# Reading a Lysine-Rich Surface: Swaps in a Small Binder

The surface to be covered is an exposed strand edge on a bacterial protein, flanked by helices that carry many lysines. The protein is 3-deoxy-D-manno-octulosonate 8-phosphate phosphatase, and the binder is a 72-residue miniprotein. Structures and outcomes alike are computed: each complex is predicted, then judged where the two proteins meet, and nothing is measured.

Target sequence: MSKKLNELTKRARSIRLIGMDVDGVLTSGEIVVLQTGEEIKFWNAKDRLLLAHLGKTDIPLRCAWITGRASKAVTSAAKDLKIKYVVQKSHDKKGAFDKILKKEKLSYAQAAFIGDDLIDLGLLRRVGLSVCPRDAASDVKKIVHYVSPYKGGRGVVRDVLELILKAQNKWDSITRHYLA

Starting binder sequence: MSELLTLEEIIKLIEEIDPDPEAWEIFQEFDDDDGWIMLAYNKESGLWYKFKEKGEEGDDILYKFTDIEEEE

Computed backbone of the complex, before any changes:
């Protein structure tokens, strides 16, 4: 196992909460606007399968979505997936995440965050496992612990969840569930 | 009662209370007993406006205002 993979595995073992941006992480960041003015979000099926599984089980890994926008699509998707925490209209992602950590009684060392742009730097420099998608801003890539080979909306969330669950020896129970 | 609100209606309501859209954050959390809870936080006043899920209409979750709490 490479030295870098060993370090990522150590960080991932401690994670109990994973926060993530919506646009550019759960989605590609592309905007499709209908004639009504409504926006369509494209979710990745591989991300959703694993998020849905976590929402249905007692695996001790909480998910939080933090976005600067307010969107019915985000609310609906989070309800369908039973995402524990959703913060919308956030202009201070660090402050919002701090409130979630306090409620969960967790330290930054027990938290991961997936972010893609400059607004995420404050959180990314503080969390125990920082991640960005392949197409994140260059300044973000310079500071994160792990640059995923997957682009935003193209499997980055799935990739990071697999990393964490494998490091915690919980991936085999998930595959056994689907083999049954 | 006509006091059930969608997310869009809640956003309009809080902007009437404080028209600065950057003053507000919306926290949503799943509670095993209460279902979805929405908390509109105003950074200037330090007040939390709390709404609890009471149903659905089409694709909309419907919430009912329950109380206002001060930040501790």

On the target, Y85, V86, V87 and Q88 form the strand. K72, T75, A78 and K79 lie on nearby helical surface, as do A96, K99, I100 and K103. The binder's first strand, roughly E25 to F30, runs along the target strand with backbone hydrogen bonds. Binder acids E29, E53, E56 and D60 form salt bridges with target lysines.

## F27→W + Q28→L

What happens if two neighbors on the binder's first strand both become larger or greasier? This mutant is predicted to stabilize the complex, and both swaps are carried forward. F27 already touches the target's V87, A96 and K99; W27 keeps these and adds I100. Q28 gives up a hydrogen bond to Q88, while L28 rests on V86 and keeps the backbone pairing there. More nonpolar surface probably suits this patch, though the two swaps can't be separated.

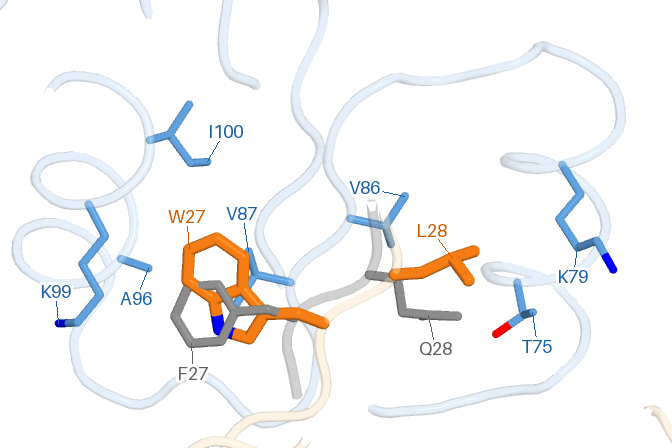
Close-up of F27→W and Q28→L, with the old side chains gray, the new ones orange and target residues, including V86, V87, A96 and I100, blue. The close-ups each come from a single predicted structure, whose polar contacts are dashed; the text follows the consensus of the predictions, so the two can differ.

## E25→W + E53→W

Could tryptophan also replace two acids, E25 on the first strand and E53 on the third? Computed binding goes down sharply, and the best design so far stays unchanged. E25 had hydrogen-bonded to the target's S90 and touched V87; E53 had a salt bridge with K79. The mutant has no reliably predicted placement, so its new contacts can't be read. Losing two negative charges beside a lysine-rich surface may contribute.

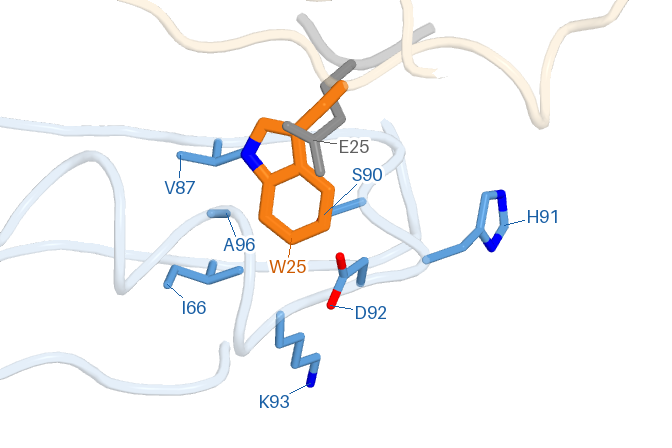
Close-up of E25→W laid onto the earlier design's pose, near target residues V87, S90 and H91.

## I26→K + I61→Y

Next, I26 on the first strand becomes lysine and I61 on the fourth becomes tyrosine. Does either end of the interface gain? Together they are computed to be unfavorable, so neither is kept. K26 retains the backbone pairing with the target's Q88 but loses I26's side-chain contact with K89. Y61 still touches K79, as I61 did. A likely problem is the new positive charge near K89.

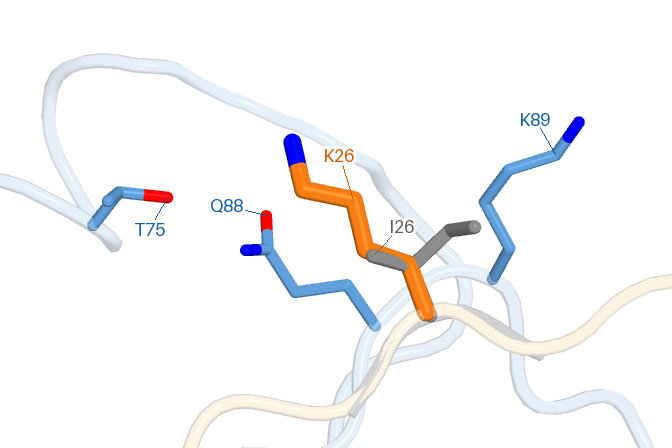
Close-up of I26→K beside target residues T75, Q88 and K89.

## I26→M + W27→F

Is a flexible methionine at 26 a fair trade for a smaller ring at 27? The pair is predicted to destabilize the complex, and the best design so far keeps I26 and W27. M26 holds on to K89 and adds contact with the target's Q88. F27 loses I100 but still meets V87, A96 and K99. The smaller aromatic surface may cost something, but the share of each swap is unknown.

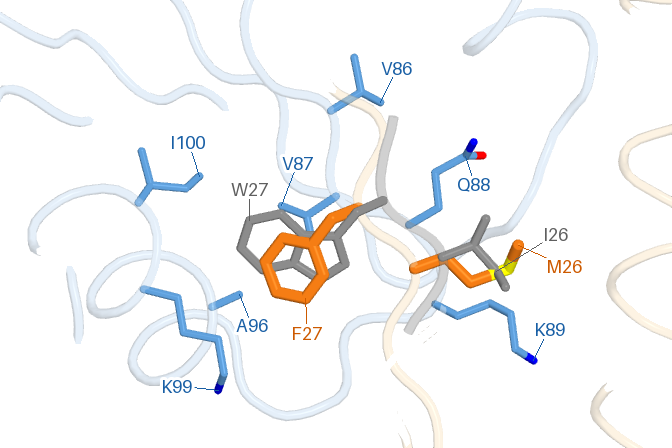
Close-up of W27→F and I26→M, with target residues V87, Q88, K89 and I100 among those drawn.

## F30→L

What if F30, at the far end of the first strand, changes alone to leucine? Computed binding goes up, and L30 joins the best design so far. The backbone of residue 30 bonds to the target's K84 before and after; L30 also rests its side chain on K82. Because this swap stands alone, the gain belongs to it. Leucine's smaller nonpolar side chain seems to fit better here than a ring.

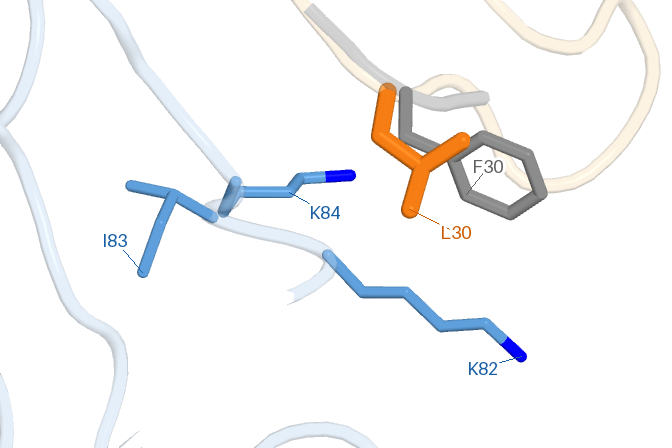
Close-up of F30→L near target residues K82, I83 and K84.

## E22→A + E29→Q

Two binder glutamates lose their charge: E22 in a loop becomes alanine, and E29 on the first strand becomes glutamine. Does the interface tolerate it? This mutant is computed to be highly unfavorable and is dropped. E22 had touched the target's H91, while E29 had met Y85 and formed a salt bridge with K103. No dependable pose remains to show what replaces them. The lost negative charge is a plausible cause, shared between two positions.

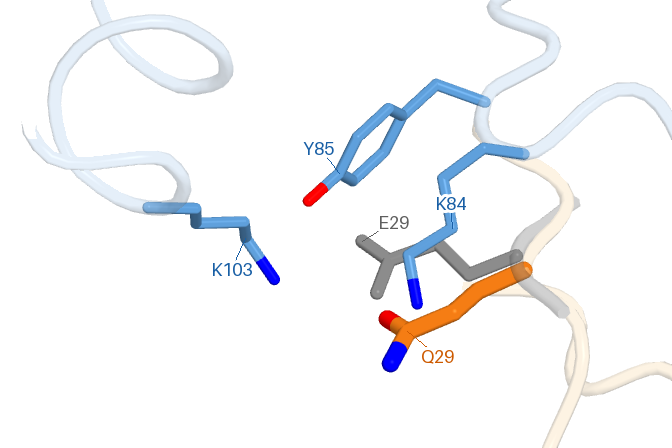
Close-up of E29→Q laid onto the earlier design's pose, near target residues K84, Y85 and K103.

## Y41→K + D60→S

How does the complex respond when Y41 on the second strand becomes lysine and D60 on the fourth becomes serine? It is predicted to be strongly destabilized, and both swaps are left behind. Y41 had rested on the target's K99, and D60 had paired with K72. Neither replacement makes a steady contact, and the binder shifts on the surface. Lysine near K99 probably repels, and serine has no charge to offer K72.

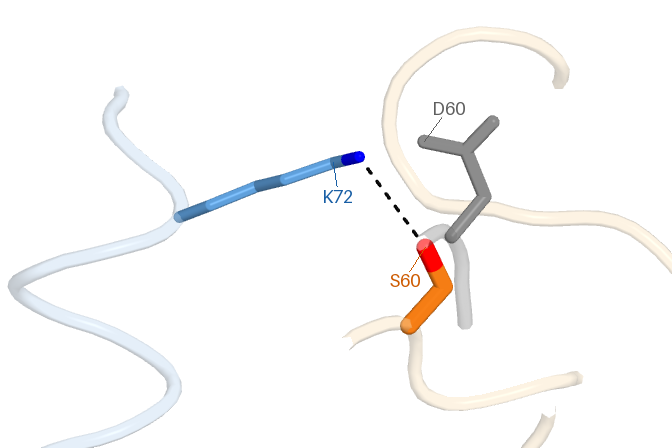
Close-up of D60→S near target residue K72.

## E29→Y + D59→E

If E29 becomes tyrosine while loop residue D59 becomes glutamate, does the lost charge at 29 matter? Here computed binding barely moves, so the best design so far stands. Y29 gives up the salt bridge with the target's K103 but touches K84, Y85 and K103. Position 59 has no steady contact either way. Tyrosine's broad aromatic surface may make up for the missing charge.

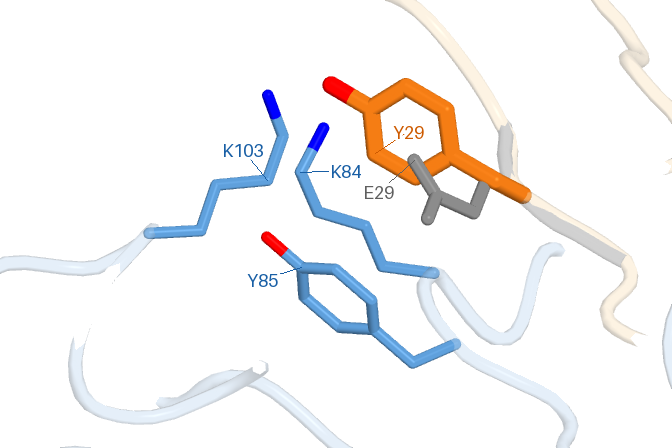
Close-up of E29→Y among target residues K84, Y85 and K103.

## W24→S + D59→Y

Consider W24, at the start of the first strand, cut down to serine while D59 becomes tyrosine. Can the binder spare that tryptophan? The pair is computed to be severely unfavorable, and neither swap is carried on. Yet W24 only grazed the target's K89 and D59 had no steady contact, so the interface doesn't explain the fall. The mutant's placement can't be trusted either.

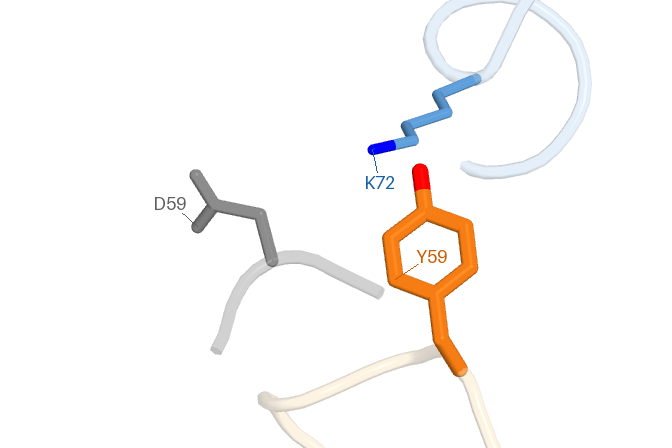
Close-up of D59→Y laid onto the earlier design's pose, near target residue K72.

## I26→S + L30→F

Would a small polar residue at 26 work if phenylalanine returned at 30? Computed binding goes down by a wide margin, and I26 and L30 remain in place. Both positions lose their backbone bonds to the target, at Q88 and K84. S26 now touches S90, and F30 meets Y85 and K103 instead of K82. Serine offers little nonpolar surface, which may weaken this edge, but the blame can't be divided.

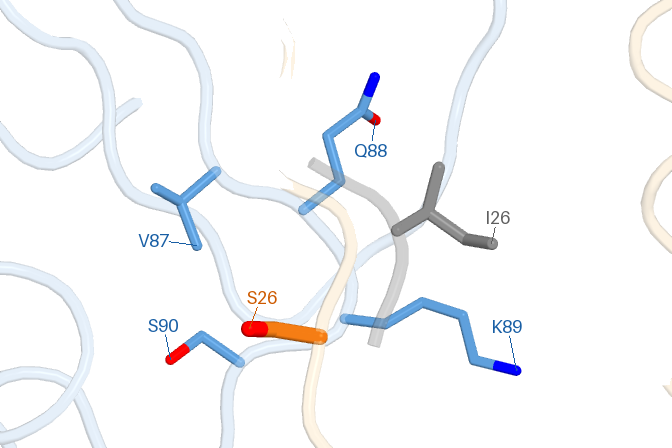
Close-up of I26→S, with the old binder laid onto the new pose and target residues V87, Q88, K89 and S90 drawn.

## W24→D

And if W24 alone becomes aspartate? This single swap is predicted to destabilize the complex greatly, so W24 stays. The contact lost is again only a slight one with the target's K89, too little to account for the result. The new pose is unreliable. Perhaps the large nonpolar ring supports the binder's own fold, a role that a charged side chain would fill poorly.

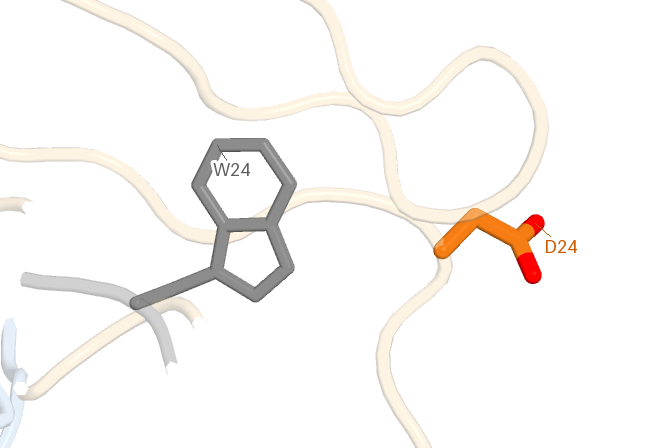
Close-up of W24→D laid onto the earlier design's pose, with no target residue close enough to be drawn.

## E25→N + E53→M

Suppose E25 becomes asparagine, which is still polar, and E53 becomes methionine. Is polarity without charge enough? The mutant is computed to be markedly unfavorable, and both glutamates are retained. They had served the target's S90 and V87 at one end and K79 at the other. With no trustworthy pose, the replacements' contacts remain unknown. Loss of negative charge is again a possible reason.

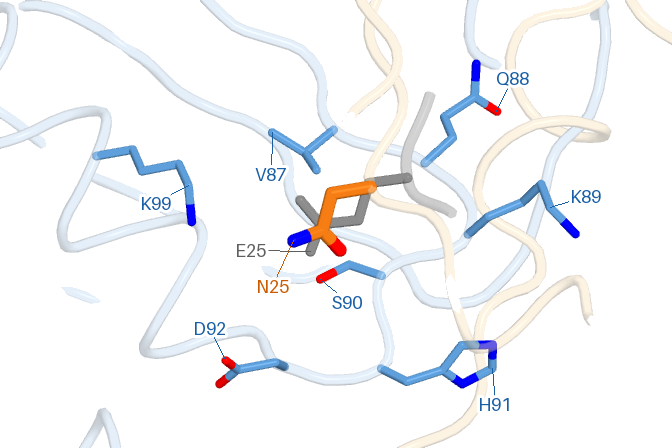
Close-up of E25→N laid onto the earlier design's pose, near target residues V87, Q88, S90 and H91.

## E8→D + E72→Y

What do swaps at the margins do, with E8 on the first helix shortened to aspartate and the last residue, E72, made tyrosine? They are predicted to stabilize the complex, and both enter the best design so far. E72 hardly met the target, whereas Y72 rests on K99 and K103. D8 only grazes K72. An aromatic ring can lie well against lysine side chains, which may favor Y72, though the gain belongs to the pair.

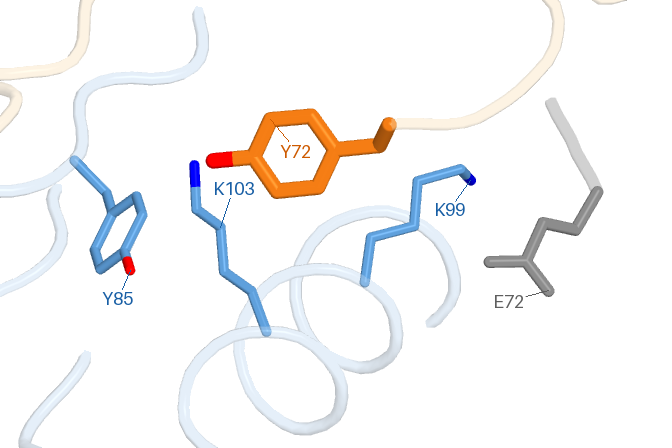
Close-up of E72→Y, with the old binder laid onto the new pose and target residues Y85, K99 and K103 drawn.

## L30→F + D32→N

Does phenylalanine at 30 fare differently when D32, in the loop just beyond, becomes asparagine? Computed binding goes down, and L30 and D32 are kept. F30 preserves the backbone bonds to the target's K84 but loses L30's contact with K82. D32 had lightly touched R62 and K84; N32 holds neither steadily. Less nonpolar contact and one less negative charge could both count.

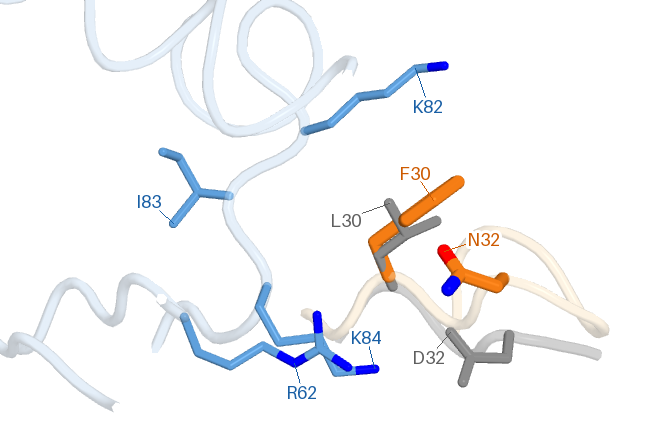
Close-up of L30→F and D32→N near target residues R62, K82, I83 and K84.

## E29→M + Y41→H

Can methionine stand in for E29 while histidine replaces Y41? The combination is computed to be unfavorable, so the best design so far keeps both original residues. M29 touches the target's Y85 and K103 but can't form the salt bridge with K103. H41 merely brushes K99, where Y41 had a firmer contact. The missing charge at 29 and the smaller ring at 41 may both contribute.

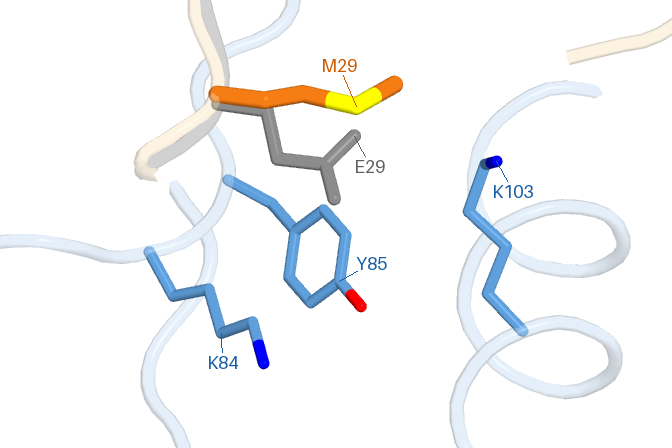
Close-up of E29→M near target residues K84, Y85 and K103.

## L28→F + Y72→W

Finally, two nonpolar or aromatic positions grow: L28 on the first strand becomes phenylalanine and Y72 at the tail becomes tryptophan. Is there room? This mutant is predicted to stabilize the complex, and both swaps are carried forward. F28 keeps V86 and its backbone pairing, trading contact with the target's K79 for T75. W72 holds K99 and K103 and adds Y85 and I100. Broader aromatic contact is a likely reason, shared by the pair.

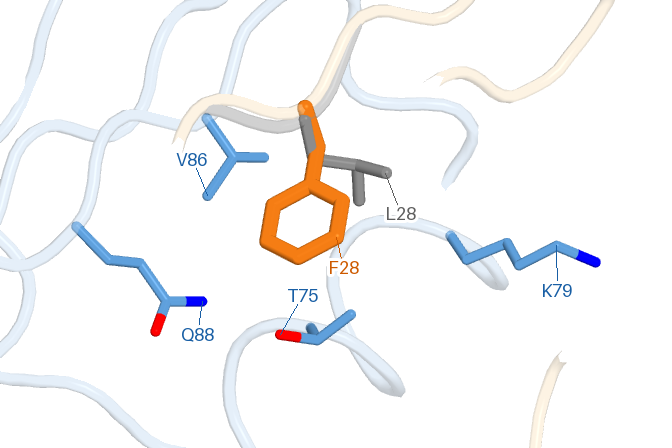
Close-up of L28→F near target residues T75, K79, V86 and Q88.

## The overall best

That last mutant is the best of all, with computed binding far above the start. It carries E8→D, F27→W, Q28→F, F30→L and E72→W.

Final binder sequence: MSELLTLDEIIKLIEEIDPDPEAWEIWFELDDDDGWIMLAYNKESGLWYKFKEKGEEGDDILYKFTDIEEEW

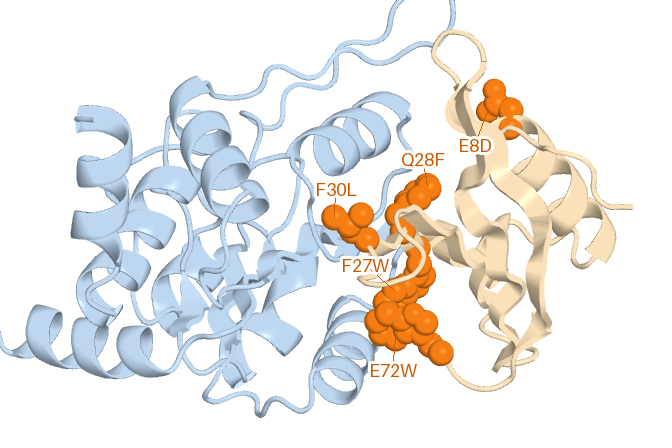
The whole final complex, with the target pale blue, the binder pale orange and the side chains that differ from the start shown as orange spheres.

## What this target wants from a binder

The predictions favor a first strand that pairs with the target's strand edge and offers it nonpolar side chains. Tryptophan at 27 reaches V87, A96 and I100, and phenylalanine at 28 covers T75 and V86, though both arrived alongside other swaps. Leucine at 30 has the clearest support, since it gained alone. Isoleucine at 26 outlasted lysine, methionine and serine, each tried with a partner.

Around that strand, the predictions favor acids facing lysines: E29 toward K84 and K103, E53 and E56 toward K79, D60 toward K72. E25 serves S90 instead, and both mutants that replaced it along with E53 fell sharply. Position 29 is less strict, as tyrosine held level there. An aromatic residue suits 72, beside K99 and K103, and tyrosine suits 41, near K99.

What to avoid, on the same evidence, is added positive charge near these lysines, the loss of several acids at once, and any small or charged replacement for W24, whose importance its target contacts don't explain.